Client: The target is a bacterial DUF1330 domain-containing protein.

Target sequence: MPAYVVITREKTRNQAQLDQYKELAPASFKDHPVVFRARHGRQEVLEGAASENILILEFPSYEEAQAWYQSQEYQEASKHRFQGGDYRIILTEGISAS

Starting nanobody, numbered sequentially like the target: EVQLLESGGGEVQPGGSLRLSCAASGFTLSDYLMSWYRQAPGKQREWVSIISPKGYTLYAESVKGRFTISRDNAKNTLYLQMSSLRAEDTAVYYCARYGFDFENDTGYKFRLYWGQGTLVTVKP

A model of the two together, with the target as the first chain:
């Protein structure tokens, strides 16, 4: 079962911190096979909270996505994300393609 | 061809200091995410530190405040300044370069290029 991590940024607080996060976070994918399904493309909030940006990551399993999120490299990079903006990050199980 | 050559390892007393060097060739070091890893006997290779193209740095919790990653772009060389060394820092230290393969429009392939390692031994 694939899994998806949906990442939205509701608000930018500190662009310099976001710049650090964006530059450092990709190293966290080194041991995790990830596919980008939506990455900084055109978006429109049809209802609900504001969104400045959306990213949808696909992992081969829910457990692989958890391992990525919990990795030391990602957790250290994410400290800049916490200082840089207000995010909502949701991990969800996907549906098998046949 | 990407080549990474570590040097500067050796024996040191607890509390001592060493500086490791990683000479890079076949690419411009400052264009890539670069890192140090280490592998203690019988253990898995673990991340130590990373430096980004713009010079932003991260450290593993176990080395924060004791190790400093840096580079000299004119020499195309990565460094790890180690201080306050402890017995648990004994390991083979590896320099690594991150590479990203974008041949597939829908994903990244993340790849590490490794050096041969340099041994650091902190005496008991």
């Amino acid at each position: 079962m694939p899994a998806y991590v949906v990442i939205t940024r509701e608000k930018t607080r500190n662009q310099a911190q976001l710049d650090q996060y964006k530059e450092l976070a990709p190293a966290s994918f080194k041991d995790h096979p990830v596919v980008f399904r939506a990455r900084h493309g055109r978006q429109e909030v049809l209802e609900g909270a504001a969104s400045e940006n959306i990213l949808i990551l696909e992992f081969p399993s829910y457990e692989e996505a958890q391992a990525w999120y919990q990795s030391q490299e990602y957790q250290e990079a994410s400290k800049h994300r916490f200082q840089g903006g207000d995010y909502r990050i949701i991990l969800t199980e996907g549906i098998s393609a046949s | 061809e990407v080549q990474l050559l570590e040097s500067g390892g050796g024996e040191v007393q607890p509390g001592g200091s060493l500086r490791l060097s990683c000479a890079a060739s076949g690419f411009t070091l400052s264009d890539y995410l670069m890192s140090w890893y280490r592998q203690a006997p019988g253990k898995q290779r673990e991340w130590v530190s990373i430096i980004s193209p713009k010079g932003y740095t991260l450290y593993a919790e176990s080395v924060k405040g004791r190790f400093t990653i840096s580079r000299d772009n004119a020499k195309n060389t990565l460094y790890l300044q180690m201080s306050s060394l402890r017995a648990e820092d004994t390991a083979v230290y590896y320099c690594a370069r991150y590479g990203f393969d974008f041949e597939n429009d829908t994903g990244y392939k993340f790849r590490l290029y490794w050096g041969q390692g340099t041994l650091v031994t902190v005496k008991p």

Consultant: All structures and outcomes here are computed, so each verdict rests on a predicted interface and not on an assay.

Client: What does Y56Q do in the nanobody's CDR2?

Consultant: Predicted affinity decreases sharply. Y56 lies against the target's helical residues Q20, E23 and L24, and with glutamine the nanobody has no reliable placement. The broad aromatic ring probably provides packing that a flexible polar side chain cannot replace. The starting design remains the current lead.

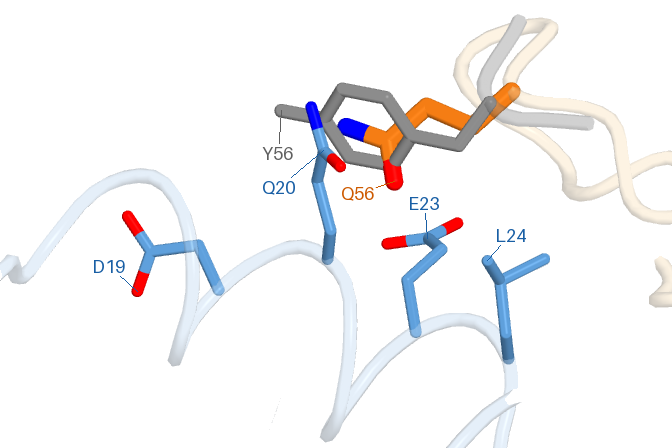
Y56Q near target D19, Q20, E23 and L24, with the old side chain gray, the new one orange and target residues blue. In every panel, a dashed line is a polar contact in that particular model; some don't hold up in repeat predictions, and the text doesn't count them.

Client: How about G107R in CDR3?

Consultant: This mutant outperforms the starting design in silico and becomes the current lead. Glycine only grazes target V34 and V35, whereas arginine rests against V35. No salt bridge appears, so the benefit may come from the arginine's hydrocarbon stem covering a hydrophobic strand residue.

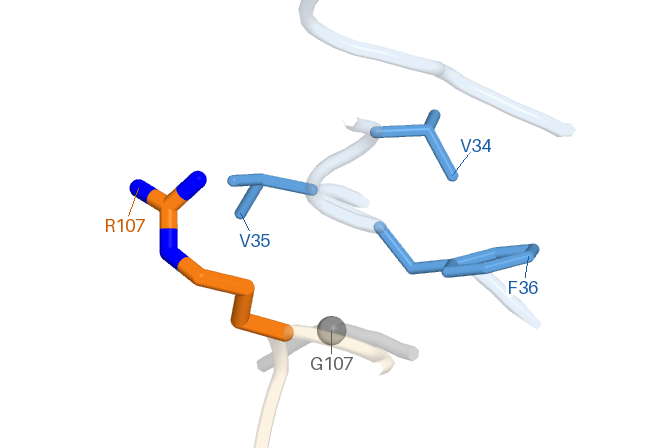
G107R beside target V34, V35 and F36.

Client: And L33W in CDR1?

Consultant: It is predicted to destabilize the complex severely, so leucine stays. In the current lead, L33 makes only glancing contact with target E23 and A27. The mutant yields no dependable pose, and my inference is that tryptophan is too bulky for the space beside this helix.

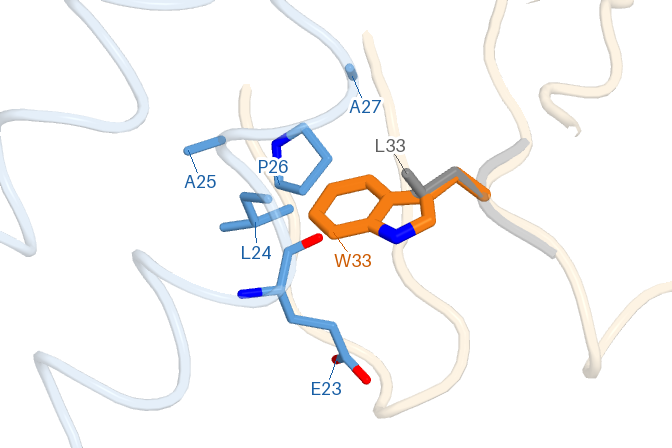
L33W overlaid on the earlier design's pose, with target E23, L24, A25, P26 and A27.

Client: What happens with F100V in CDR3?

Consultant: Predicted affinity is about the same, and F100 is retained. Valine gives up the phenylalanine's contact with target P26, but the nanobody's F110 now reaches that proline, which may compensate.

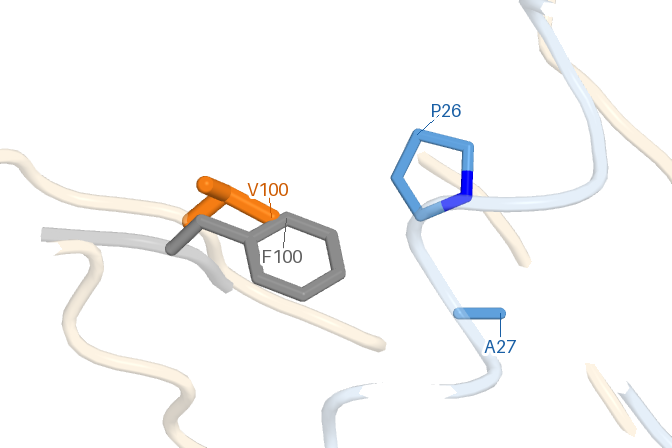
F100V with target P26 and A27.

Client: How does L58Y in CDR2 fare?

Consultant: It underperforms the current lead by a wide margin in silico and is dropped. L58 nestles among target L24, E76 and A77, bridging two helical segments. With tyrosine, the complex cannot be modelled with confidence. A compact aliphatic group plausibly fits where a longer, rigid ring with a hydroxyl does not.

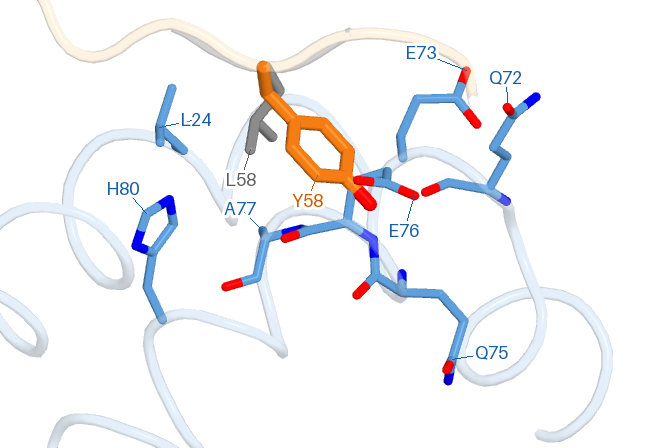
L58Y overlaid on the earlier design's pose, with target residues including L24, E76, A77 and H80.

Client: What about T106Y in CDR3?

Consultant: The mutant ties with the current lead in silico, so threonine stays. Both residues make a backbone-to-backbone hydrogen bond with target F36. That bond uses no side-chain atoms, which likely explains the tolerance.

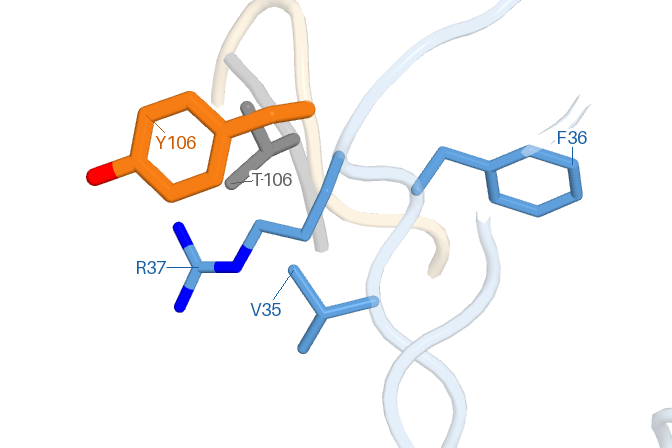
T106Y alongside target V35, F36 and R37.

Client: What is the effect of G55S in CDR2?

Consultant: Predicted affinity holds steady. Neither glycine nor serine keeps up a contact with the target, so the added hydroxyl has no evident partner there. The substitution is not carried forward.

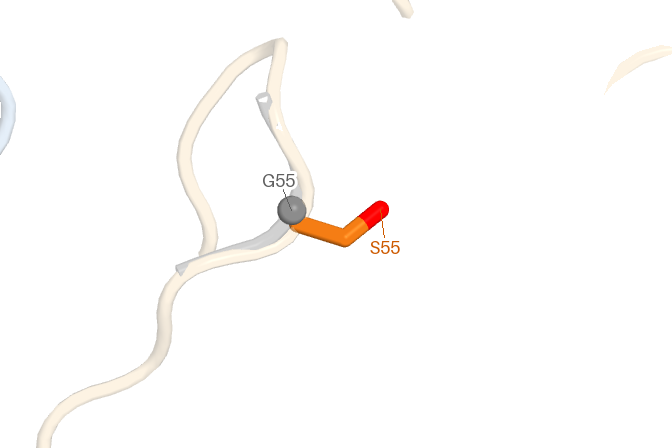
G55S, with no target residue close enough to be drawn.

Client: And Y108R in CDR3?

Consultant: The predicted stability of the complex is essentially unchanged, and Y108 remains. Arginine leans on target F36 as tyrosine does, but also brings a positive charge near target R39. The preserved packing may matter more than that possible repulsion.

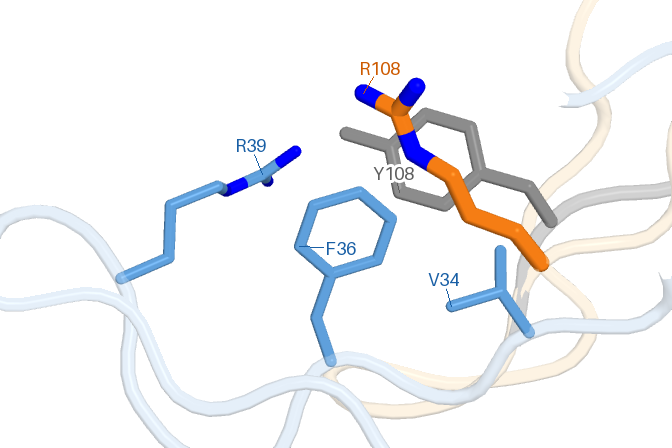
Y108R near target V34, F36 and R39.

Client: How does K54R in CDR2 compare?

Consultant: It performs on a par with the current lead in silico and is not adopted. Arginine keeps the lysine's packing and backbone hydrogen bond with target E23, and adds a salt bridge to it. The contacts do not explain why that extra pairing brings no gain.

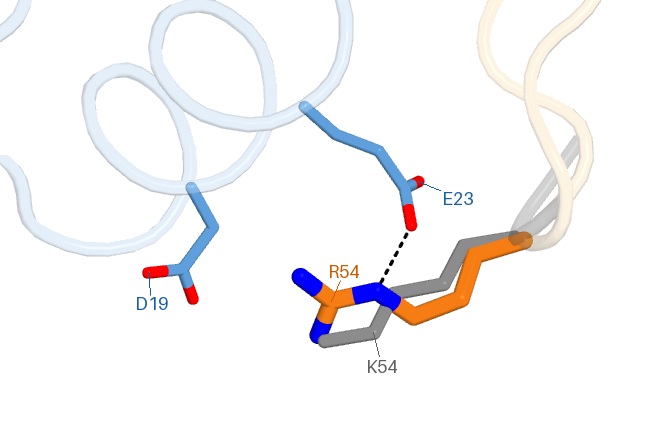
K54R with target D19 and E23.

Client: What does Y59N in CDR2 do?

Consultant: Predicted affinity hardly moves, so tyrosine stays. Either residue just brushes target E76, suggesting that this ring contributes little to the interface.

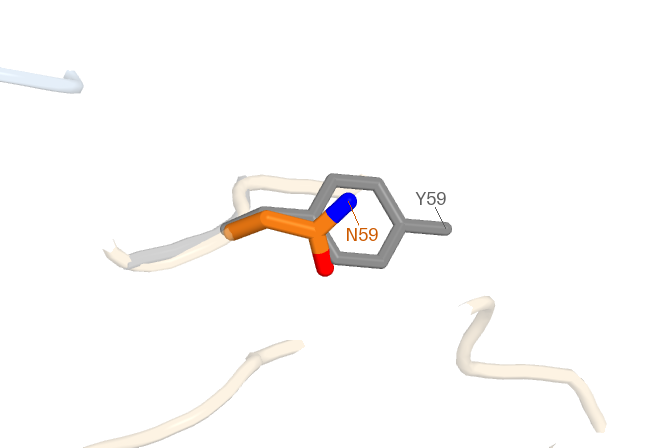
Y59N, with no target residue near enough to show.

Client: What about F110I in CDR3?

Consultant: Predicted affinity increases, and F110I joins G107R in the current lead. Isoleucine preserves the phenylalanine's contacts with target F29 and K30 and also meets A27. The smaller, branched side chain may settle more closely against this helix while keeping the contact hydrophobic.

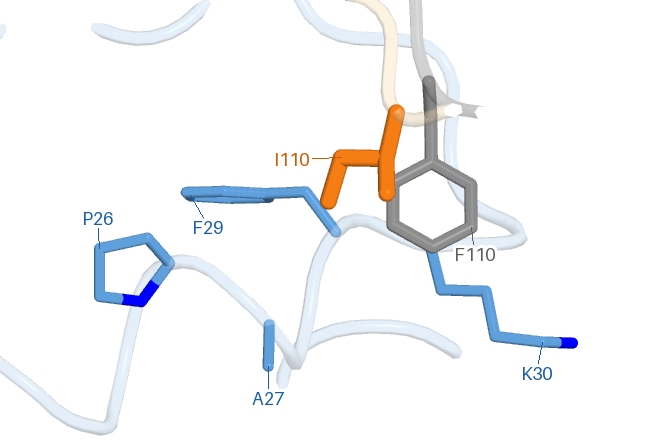
F110I beside target P26, A27, F29 and K30.

Client: How does T106Y behave on this background?

Consultant: It is again neutral in silico and is left out. The main-chain hydrogen bond with target F36 persists, and this time tyrosine also lies against target V35. An added contact evidently need not improve the prediction.

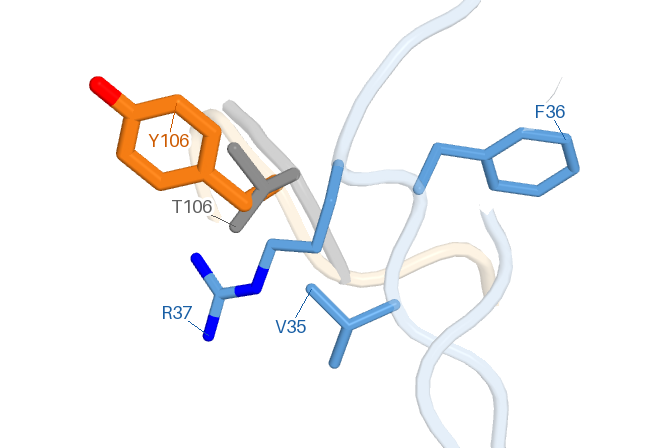
T106Y on the F110I background, with target V35, F36 and R37.

Client: And Y59H in CDR2?

Consultant: It is predicted neither to stabilize nor to destabilize the complex, so the current lead stands. Histidine skims target E76, just as tyrosine and asparagine do. Similar results for such different side chains point to a peripheral position.

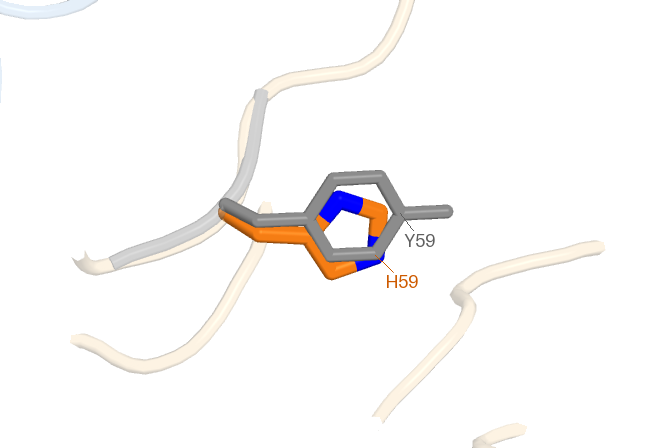
Y59H, with no target residue within drawing distance.

Client: What happens with Y108L in CDR3?

Consultant: This substitution is predicted to stabilize the complex and enters the current lead. Before the change, Y108 contacts target F29, V34 and F36 and shares a backbone hydrogen bond with V34. Leucine retains all of that, while the nanobody's F102 gains packing against target R39. Leucine may fit this hydrophobic patch more neatly and let the loop settle. Simply losing the ring seems insufficient, since arginine is neutral here, albeit on an earlier background.

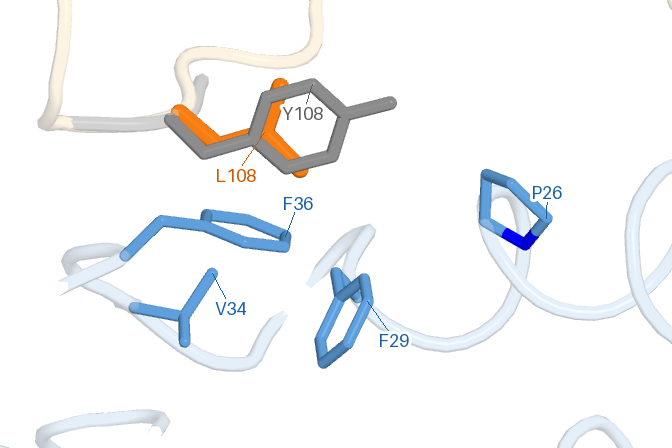
Y108L among target P26, F29, V34 and F36.

Client: How about Y98G in CDR3?

Consultant: There is a large decrease in predicted affinity, and Y98 is kept. The tyrosine sits against target A27 and K30 and hydrogen bonds to target E73, linking two helical segments. The glycine mutant has no trustworthy pose. Losing those side-chain interactions and loosening the base of the loop could both contribute.

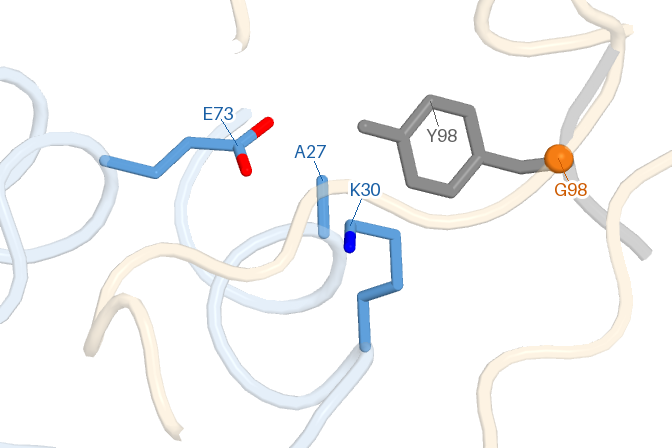
Y98G overlaid on the earlier design's pose, with target A27, K30 and E73.

Client: What does F100M in CDR3 give?

Consultant: It roughly matches the current lead in silico and is not taken up. Methionine maintains the contact with target P26 and extends to A27. Together with the valine result, this suggests that the position does not require an aromatic ring.

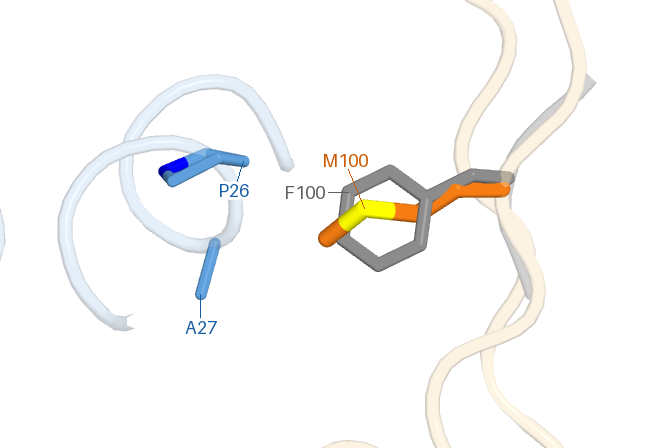
F100M next to target P26 and A27.

Client: And T106Q in CDR3?

Consultant: Predicted affinity stays level, so T106 remains. Glutamine keeps the backbone bond with target F36 and adds a hydrogen bond to target R37. That new bond may do little more than replace one with water.

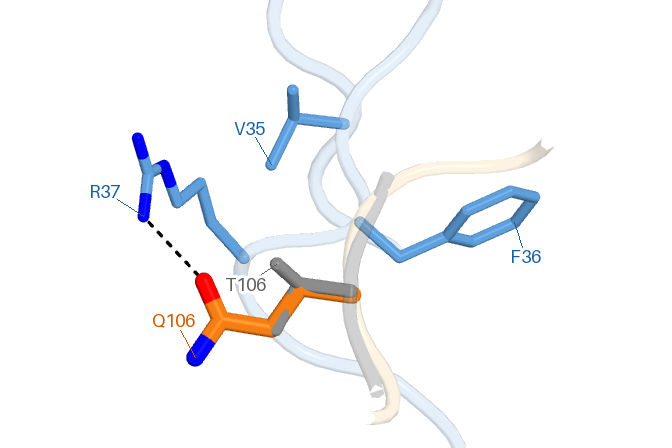
T106Q with target V35, F36 and R37.

Client: How does T57M in CDR2 fare?

Consultant: The complex is predicted to be about as stable as before, and threonine stays. Both residues have only marginal contact with target L24, so the longer hydrophobic side chain apparently finds nothing more to cover.

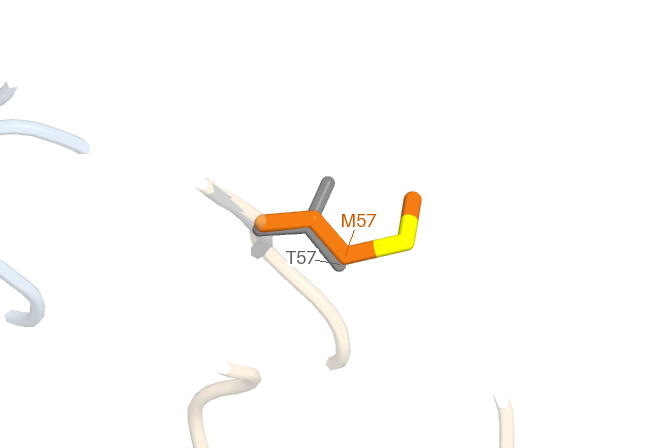
T57M, with no target residue close enough to appear.

Client: What about L112V in CDR3?

Consultant: In silico it makes no appreciable difference, and leucine is retained. Valine still rests against target K30, so the shorter side chain seems sufficient for that contact.

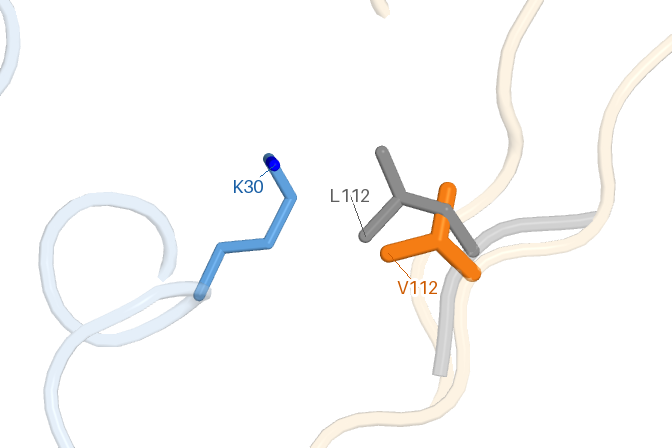
L112V beside target K30.

Client: Which design ranks highest overall?

Consultant: G107R/Y108L/F110I, which far outperforms the starting design in silico and has a confidently predicted interface. All three substitutions lie in CDR3, and each increases predicted affinity at the step where it is added.

Its sequence is: EVQLLESGGGEVQPGGSLRLSCAASGFTLSDYLMSWYRQAPGKQREWVSIISPKGYTLYAESVKGRFTISRDNAKNTLYLQMSSLRAEDTAVYYCARYGFDFENDTRLKIRLYWGQGTLVTVKP

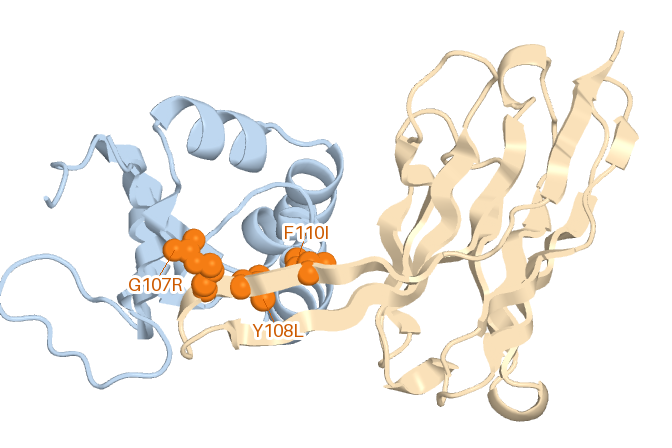
The whole G107R/Y108L/F110I complex, with the target pale blue, the nanobody pale orange and the side chains that differ from the start as orange spheres.

Client: What does this target want from a binder?

Consultant: The predictions favor keeping the nanobody's Y56, L58 and Y98 against the target's helices. That means an aromatic ring over target Q20, E23 and L24, a compact aliphatic group among target L24, E76 and A77, and a tyrosine that covers target A27 and K30 while bonding to E73. Each preference rests on a single replacement, so other side chains may also work.

Around these, the nanobody's S52, P53 and K54 engage target E23, and its framework contributes too: Y37 meets target K30, W47 covers target Q72, E73 and E76, and K64 forms a salt bridge with E76. Of these positions only 54 is varied, so their individual importance is uncertain.

In CDR3, the predictions favor branched hydrophobic residues: leucine at 108 against target F29, V34 and F36, and isoleucine at 110 against target F29 and K30. At 107 they prefer arginine, which reaches target V35, to glycine. Backbone hydrogen bonds from nanobody positions 106 and 108 run to target F36 and V34.

The changes to avoid are bulky rings at nanobody positions 33 and 58 and loss of the ring at 56 or 98. Positions 54, 55, 57, 59, 100, 106 and 112 tolerate the substitutions tried, but gain no predicted affinity even from an extra salt bridge or hydrogen bond. Overall, the predictions favor well-fitted nonpolar packing over added polar contacts.